The target is a DNA-packaging protein from Anaerotignum.

Target sequence: MMGLAEYKTALRISHDKLNNDIQSNIEACKKDMERVGITGMDDTDPLIHKAIELFLKWQYNFMAEGEKYERAYKEMRDGLSLCGDYNDRQEKSCSK

Starting antibody Fv, numbered sequentially along each chain: VH: EVQLVQSGAEVKKPGSSVKVSCKASGGTSLVYVVSWVRQAPGQGLEWMGGIIPIVDYTNYAQKFQGRVTITADESTSTAYMELSSLRSEDTAVYYCARQGFTSEPGVIWGQGTLVTVSS VL: NFMLTQPHSVSESPGKTVTISCTRSSGNIGRHFVYWYQQRPGSAPTTVIYRGSERPSGVPDRFSGSIDSSSNSASLTISGLKTEDEADYYCQSDAGGGIGIVFGGGTKLTVL

Computed backbone of the complex, before any changes:
């Protein structure tokens, strides 16, 4: 709820007509990050928040630059998946 | 072919500031992590901080917090590092390094910029 | 916070194999990728290993990287040593803040 307003500001959307769609895309982004092994999907984490922001800018073709945001999202997603701070919970399940 | 070209050597007085530039050539946008690393004479590599330019996210080494500012200009594919309140022990070669993970994975280093701090 | 510890120097004869260690003081090194850089005197570092074991184009296959979880260390192995391999070698791993980096102290490789 609080996070939705911040994402709408980043997208320069001031109306409520896309709220459900934006929320659905936020959840899709979290699923995509989970798919590559990212854990601890906490919206208060600044890099998780920025990754979701890039994903949304990609989905809505922000300023007609969707390809730029797609590339940036994928770089950030894959970089986070390689960072120990964002996959440390997986270590316990892999036992060695 | 991606290259990082840094600004030229500088001689500075104690108490002043220096701003080093790092331009990505070959048409590469600044969607990657750019780090700043320095090396004092005869010493090892020391990370100062980094930026993800497209989201303007910065992180600084604790040692440099408060004295270093890292910025980027997406329109010119250029990153900048500014170090303030210079002292003689800040004499070093300053490097930028680009770190990619997906489309251009790996690390590419700039040529280095010598900053000499002397009276 | 953690440190990466490397031997200060190693030496070996041409044609032989040397291994340079990089030991992580805390946290599991296997959850982090390790990068290796070669620096010849007066030159910028160049990457010889990225993402643990991958070589950039132009780096000979006699350079290899590995992880040993039991000792919490990474290793750079250089086989078939050549005099041109004489350089300083640094390891690097990720740190906090998503983009933070820690370097090892560096290892001077002498080829006798």

All structures and binding outcomes here are computed predictions, not laboratory measurements.

## Design 1: light R31H

Light Arg31 in CDR-L1 hydrogen-bonds to the backbone of target Gly84 and Asn87 and forms a salt bridge with Asp88. The R31H swap pushes predicted binding sharply downward. No reliable pose emerges, but histidine, shorter and mostly uncharged, plausibly cannot replace those interactions. The starting Fv remains the parent sequence.

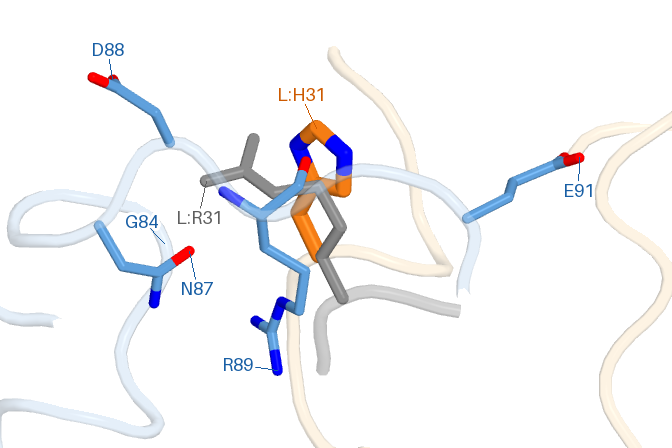
Light R31H, with the old side chain gray, the new one orange, and target Gly84, Asn87, Asp88, Arg89 and Glu91 blue. These views use one predicted model apiece and draw its polar contacts as dashes; the text follows the consensus of the predictions, so the two can differ.

## Design 2: heavy F101L

Heavy Phe101 in CDR-H3 rests against target Asp78 and Gly79, while its backbone hydrogen-bonds to Glu75. Versus the parent sequence, the F101L variant is probably the weaker binder. Leucine packs only against Glu75, suggesting that the flat ring covers this stretch of helix better.

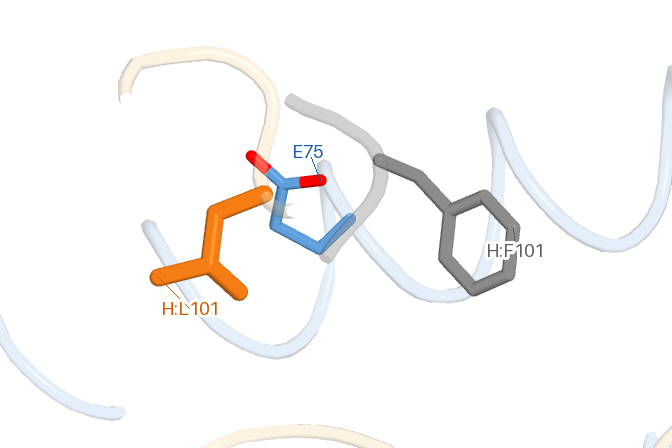
Heavy F101L near target Glu75, with the old binder overlaid on the new pose.

## Design 3: light G98F

Light Gly98 in CDR-L3 only grazes target Leu47, Cys83 and Tyr86. Against the parent sequence, G98F is predicted to win on binding by a wide margin, and it is carried forward. Phenylalanine packs against all three, plus Gly79 and Leu80, probably filling a hydrophobic patch that glycine leaves open.

Elsewhere, heavy Thr28, heavy Leu30 and light Arg31 gain contacts with target Arg71, Lys68 and Arg89, respectively. Lys68 loses its packing with heavy Ile54 and its salt bridge with heavy Glu74.

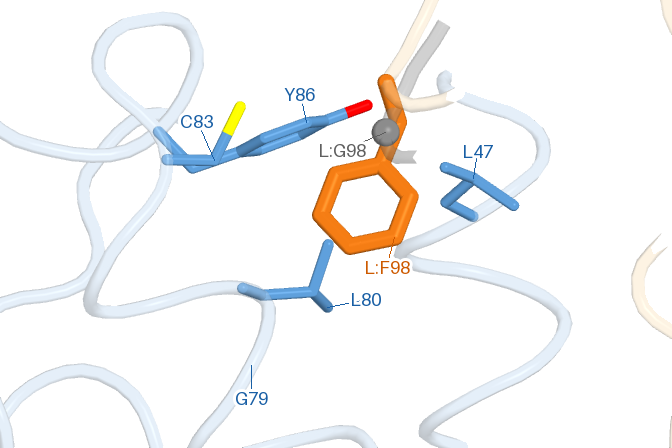
Light G98F with target Leu47, Gly79, Leu80, Cys83 and Tyr86.

## Design 4: heavy G106E

Heavy Gly106 in CDR-H3 has no stable contact with the target. For G106E, the prediction is improved binding, and the swap joins light G98F in the parent sequence. Glutamate makes no stable contact either. Light Gly96 gains a backbone hydrogen bond to target Asp85, light Asp94 now lies near that same negative charge, and light Phe33 loses target Lys92. These mixed changes do not clearly explain the gain.

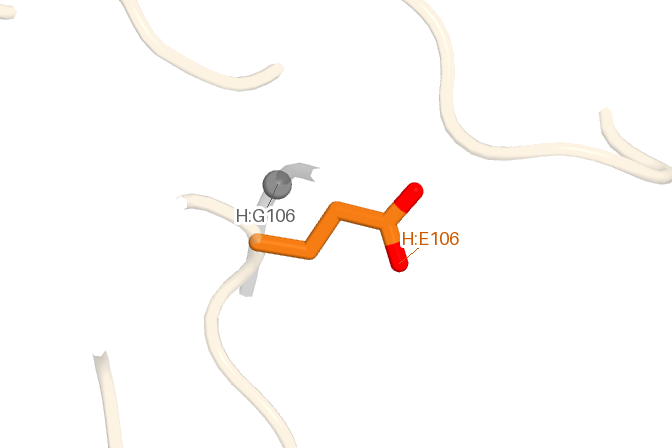
Heavy G106E, with no target residue close enough to draw.

## Design 5: light F33Y

Light Phe33 in CDR-L1 lies against target Leu82 and Cys94. Adding a hydroxyl through F33Y pushes predicted binding downward. Tyrosine packs against target Lys92 instead, light Ser53 gains a hydrogen bond to the Cys94 backbone, and light Gly96 loses its bond to target Asp85. The original nonpolar site may accommodate a hydroxyl poorly.

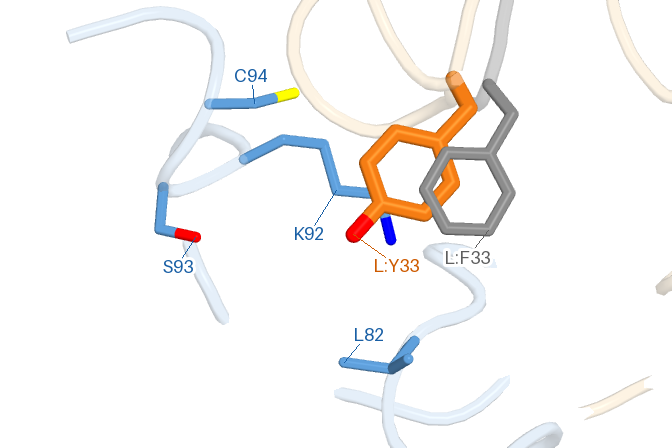
Light F33Y with target Leu82, Lys92, Ser93 and Cys94.

## Design 6: light R31L

In the current parent sequence, the light Arg31 side chain hydrogen-bonds to the backbone of target Gly84, Asn87 and Arg89, and its own backbone bonds to Gly84 and Lys92. The R31L variant is expected to be the weaker binder. Leucine keeps only the backbone bond and packing with Gly84, and light Phe98 loses target Cys83. The bond to target Asp85 moves from light Gly96 to Gly97. The likely cost is that a hydrocarbon side chain cannot donate hydrogen bonds to the target loop.

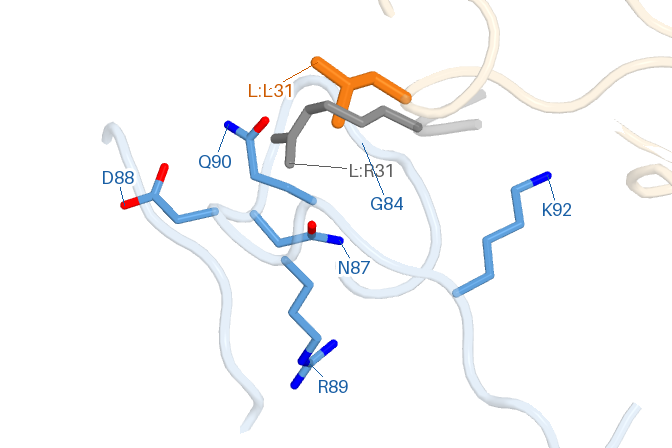
Light R31L with target Gly84, Asn87, Arg89 and Lys92.

## Design 7: heavy V31Y

Heavy Val31 in CDR-H1 sits against target Ala72, Glu75 and Met76, with a backbone hydrogen bond to Glu75. Against the parent sequence, V31Y loses on predicted binding. Tyrosine retains the Glu75 and Met76 contacts but cedes Ala72 to heavy Ile54, while heavy Phe101 loses target Met76 and Gly79. The larger ring probably disturbs the close fit along the helix.

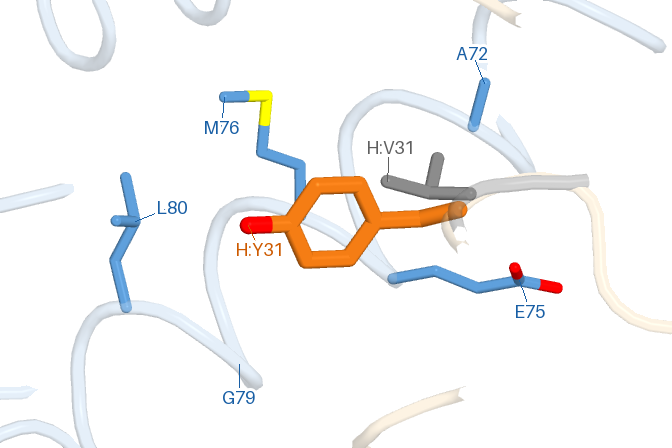
Heavy V31Y with target Ala72, Glu75, Met76, Gly79 and Leu80.

## Design 8: light D94W

Light Asp94 in CDR-L3 lies near target Asp85, a potentially repulsive pairing. For D94W, the computed result is weaker binding than the parent sequence. Tryptophan finds no lasting contact, although light His32 and Gly97 gain hydrogen bonds to Asp85. The contacts do not explain the loss; the bulky ring may fit the binder's loop poorly.

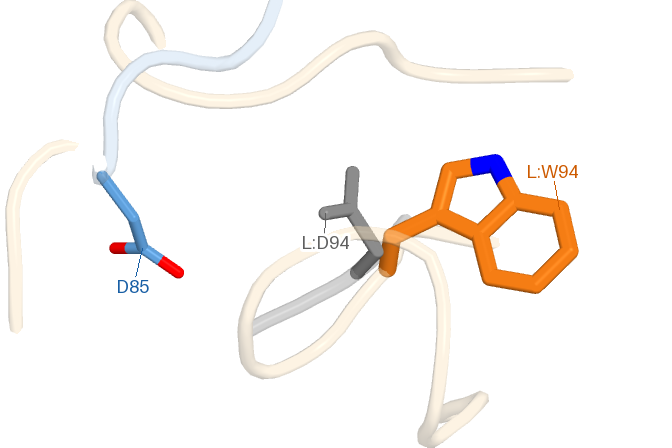
Light D94W near target Asp85.

## Design 9: light R31Y

Light Arg31, with its hydrogen bonds to target Gly84, Asn87, Arg89 and Lys92, is replaced by an aromatic residue. R31Y moves modelled binding downward. Tyrosine keeps the backbone bond with Gly84 and leans on target Gln90, while the Asp85 bond again passes from light Gly96 to Gly97. Ring packing apparently cannot make up for arginine's multiple hydrogen-bond donors.

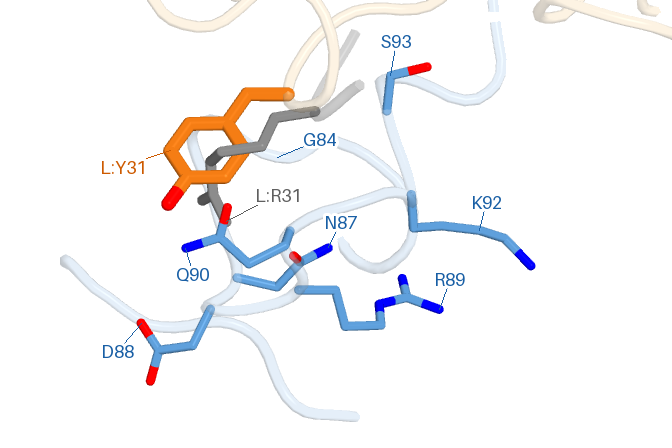
Light R31Y with target Gly84, Asn87, Arg89, Gln90 and Lys92.

## Design 10: heavy S103T

Heavy Ser103 in CDR-H3 bonds to target Glu75 in the starting Fv but has no stable contact in the parent sequence. The S103T variant is predicted to be about as good a binder and is not retained. Threonine merely brushes Glu75, so its extra methyl group seems to add little.

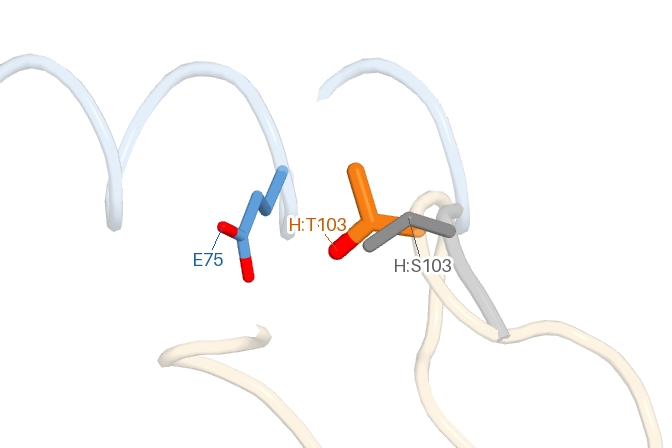
Heavy S103T near target Glu75.

## Design 11: heavy V31N

This swap puts a polar amide where heavy Val31 meets target Ala72, Glu75 and Met76. Against the parent sequence, V31N loses heavily on predicted binding. Asparagine keeps the Glu75 and Met76 contacts and hydrogen-bonds to the Ala72 backbone. As with tyrosine, however, this position stops packing against Ala72, and heavy Phe101 loses target Gly79. The new bond probably fails to repay the cost of burying an amide.

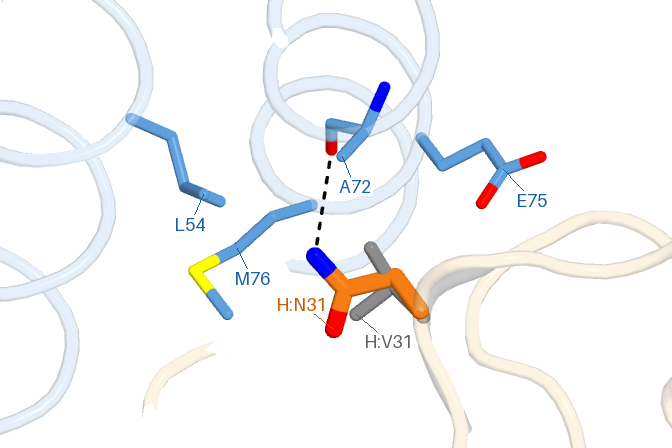
Heavy V31N with target Leu54, Ala72, Glu75 and Met76.

## Design 12: heavy Y57N

Heavy Tyr57 in CDR-H2 covers target Pro46, Leu47 and Lys50. For Y57N, the prediction is weakened binding relative to the parent sequence. Asparagine only skims Pro46 and Leu47, and is likely too small and polar to replace the ring on this helical surface.

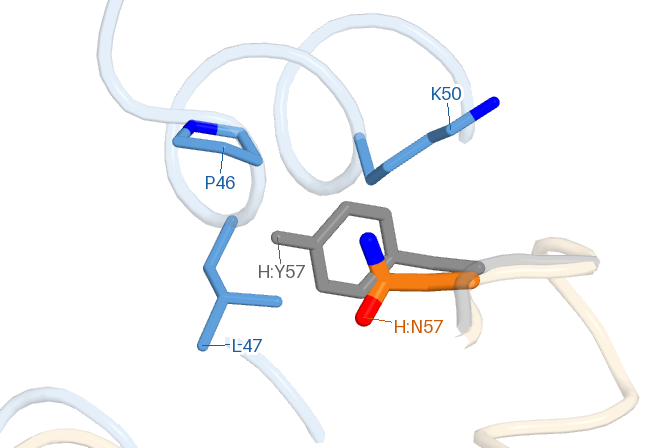
Heavy Y57N with target Pro46, Leu47 and Lys50.

## Design 13: heavy I52W

Heavy Ile52 in CDR-H2 makes marginal contact with target Leu47. I52W drives predicted binding steeply downward. Tryptophan reaches target Glu75 and Met76, and the pose shifts. Heavy Val31, Tyr32 and Ile54 gain contacts, but heavy Thr28 loses its bond to target Arg71, and heavy Leu30 leaves Lys68 and Arg71. The large ring appears to displace the binder from a better fit.

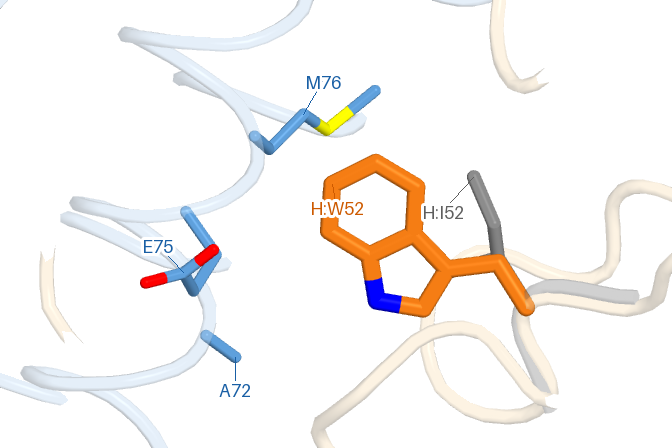
Heavy I52W with target Ala72, Glu75 and Met76, the old binder overlaid on the new pose.

## Design 14: light A95N

Light Ala95 in CDR-L3 just reaches target Asp85. Against the parent sequence, A95N roughly ties on predicted binding and is not carried forward. Asparagine stays equally peripheral, and a new backbone hydrogen bond from light Gly97 to Asp85 brings no evident benefit.

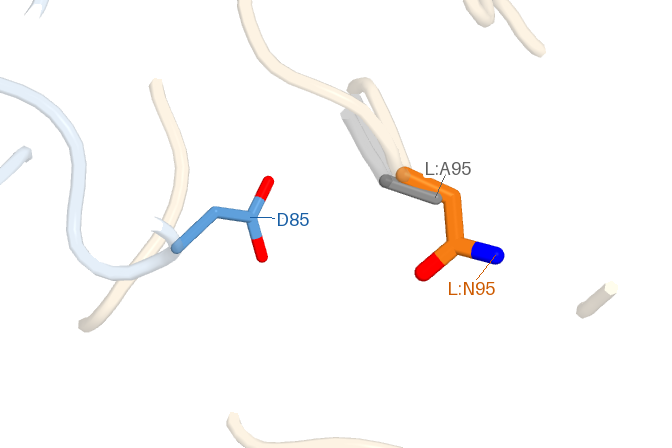
Light A95N near target Asp85.

## Design 15: heavy L30V

Heavy Leu30 in CDR-H1 nestles against target Lys68, Arg71 and Ala72, and its backbone bonds to Glu75. For L30V, computed binding is weaker than for the parent sequence. Valine keeps the bond and the Arg71 and Ala72 contacts, but packs against Glu75 in place of Lys68. Leucine's extra reach probably matters here.

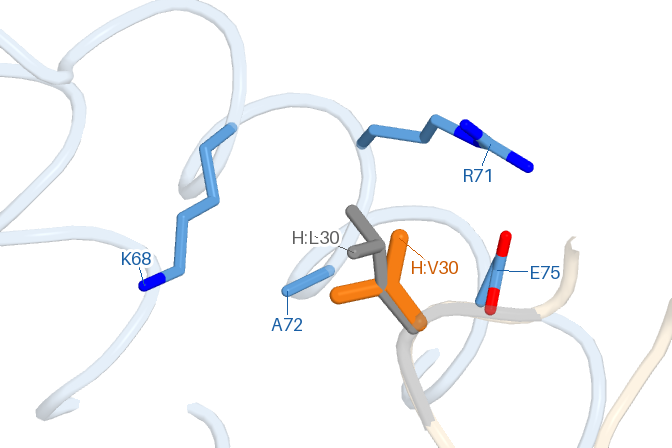
Heavy L30V with target Lys68, Arg71, Ala72 and Glu75.

## Final design

The best design combines light G98F with heavy G106E. It is predicted to bind far better than the starting Fv, and its interface is modelled with confidence.

Final sequence: VH: EVQLVQSGAEVKKPGSSVKVSCKASGGTSLVYVVSWVRQAPGQGLEWMGGIIPIVDYTNYAQKFQGRVTITADESTSTAYMELSSLRSEDTAVYYCARQGFTSEPEVIWGQGTLVTVSS VL: NFMLTQPHSVSESPGKTVTISCTRSSGNIGRHFVYWYQQRPGSAPTTVIYRGSERPSGVPDRFSGSIDSSSNSASLTISGLKTEDEADYYCQSDAGGFIGIVFGGGTKLTVL

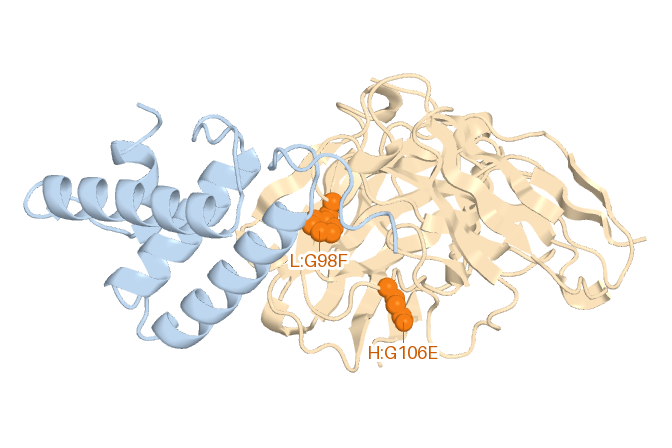
The final complex, with the target pale blue, the binder pale orange, and the light G98F and heavy G106E side chains as orange spheres.

## What the predictions favor

On the target's helices, the predictions favor nonpolar side chains of matched size. Phenylalanine at light 98, beside target Gly79 and Cys83, gives the largest gain. Rings are also preferred at heavy 101, against target Met76 and Gly79, and at heavy 57, against Pro46, Leu47 and Lys50. Leucine at heavy 30 and compact valine at heavy 31 suit the surface around target Ala72.

Toward the target's C-terminal loop, they favor arginine at light 31 to bond with the target backbone, and phenylalanine at light 33 to pack against Leu82 and Cys94. Glutamate at heavy 106 helps and aspartate at light 94 outperforms tryptophan, although contacts explain neither preference.

The changes to avoid are large rings at heavy 31 or 52, added polarity at heavy 31 or light 33, smaller side chains at heavy 30, 57 or 101, and loss of light Arg31.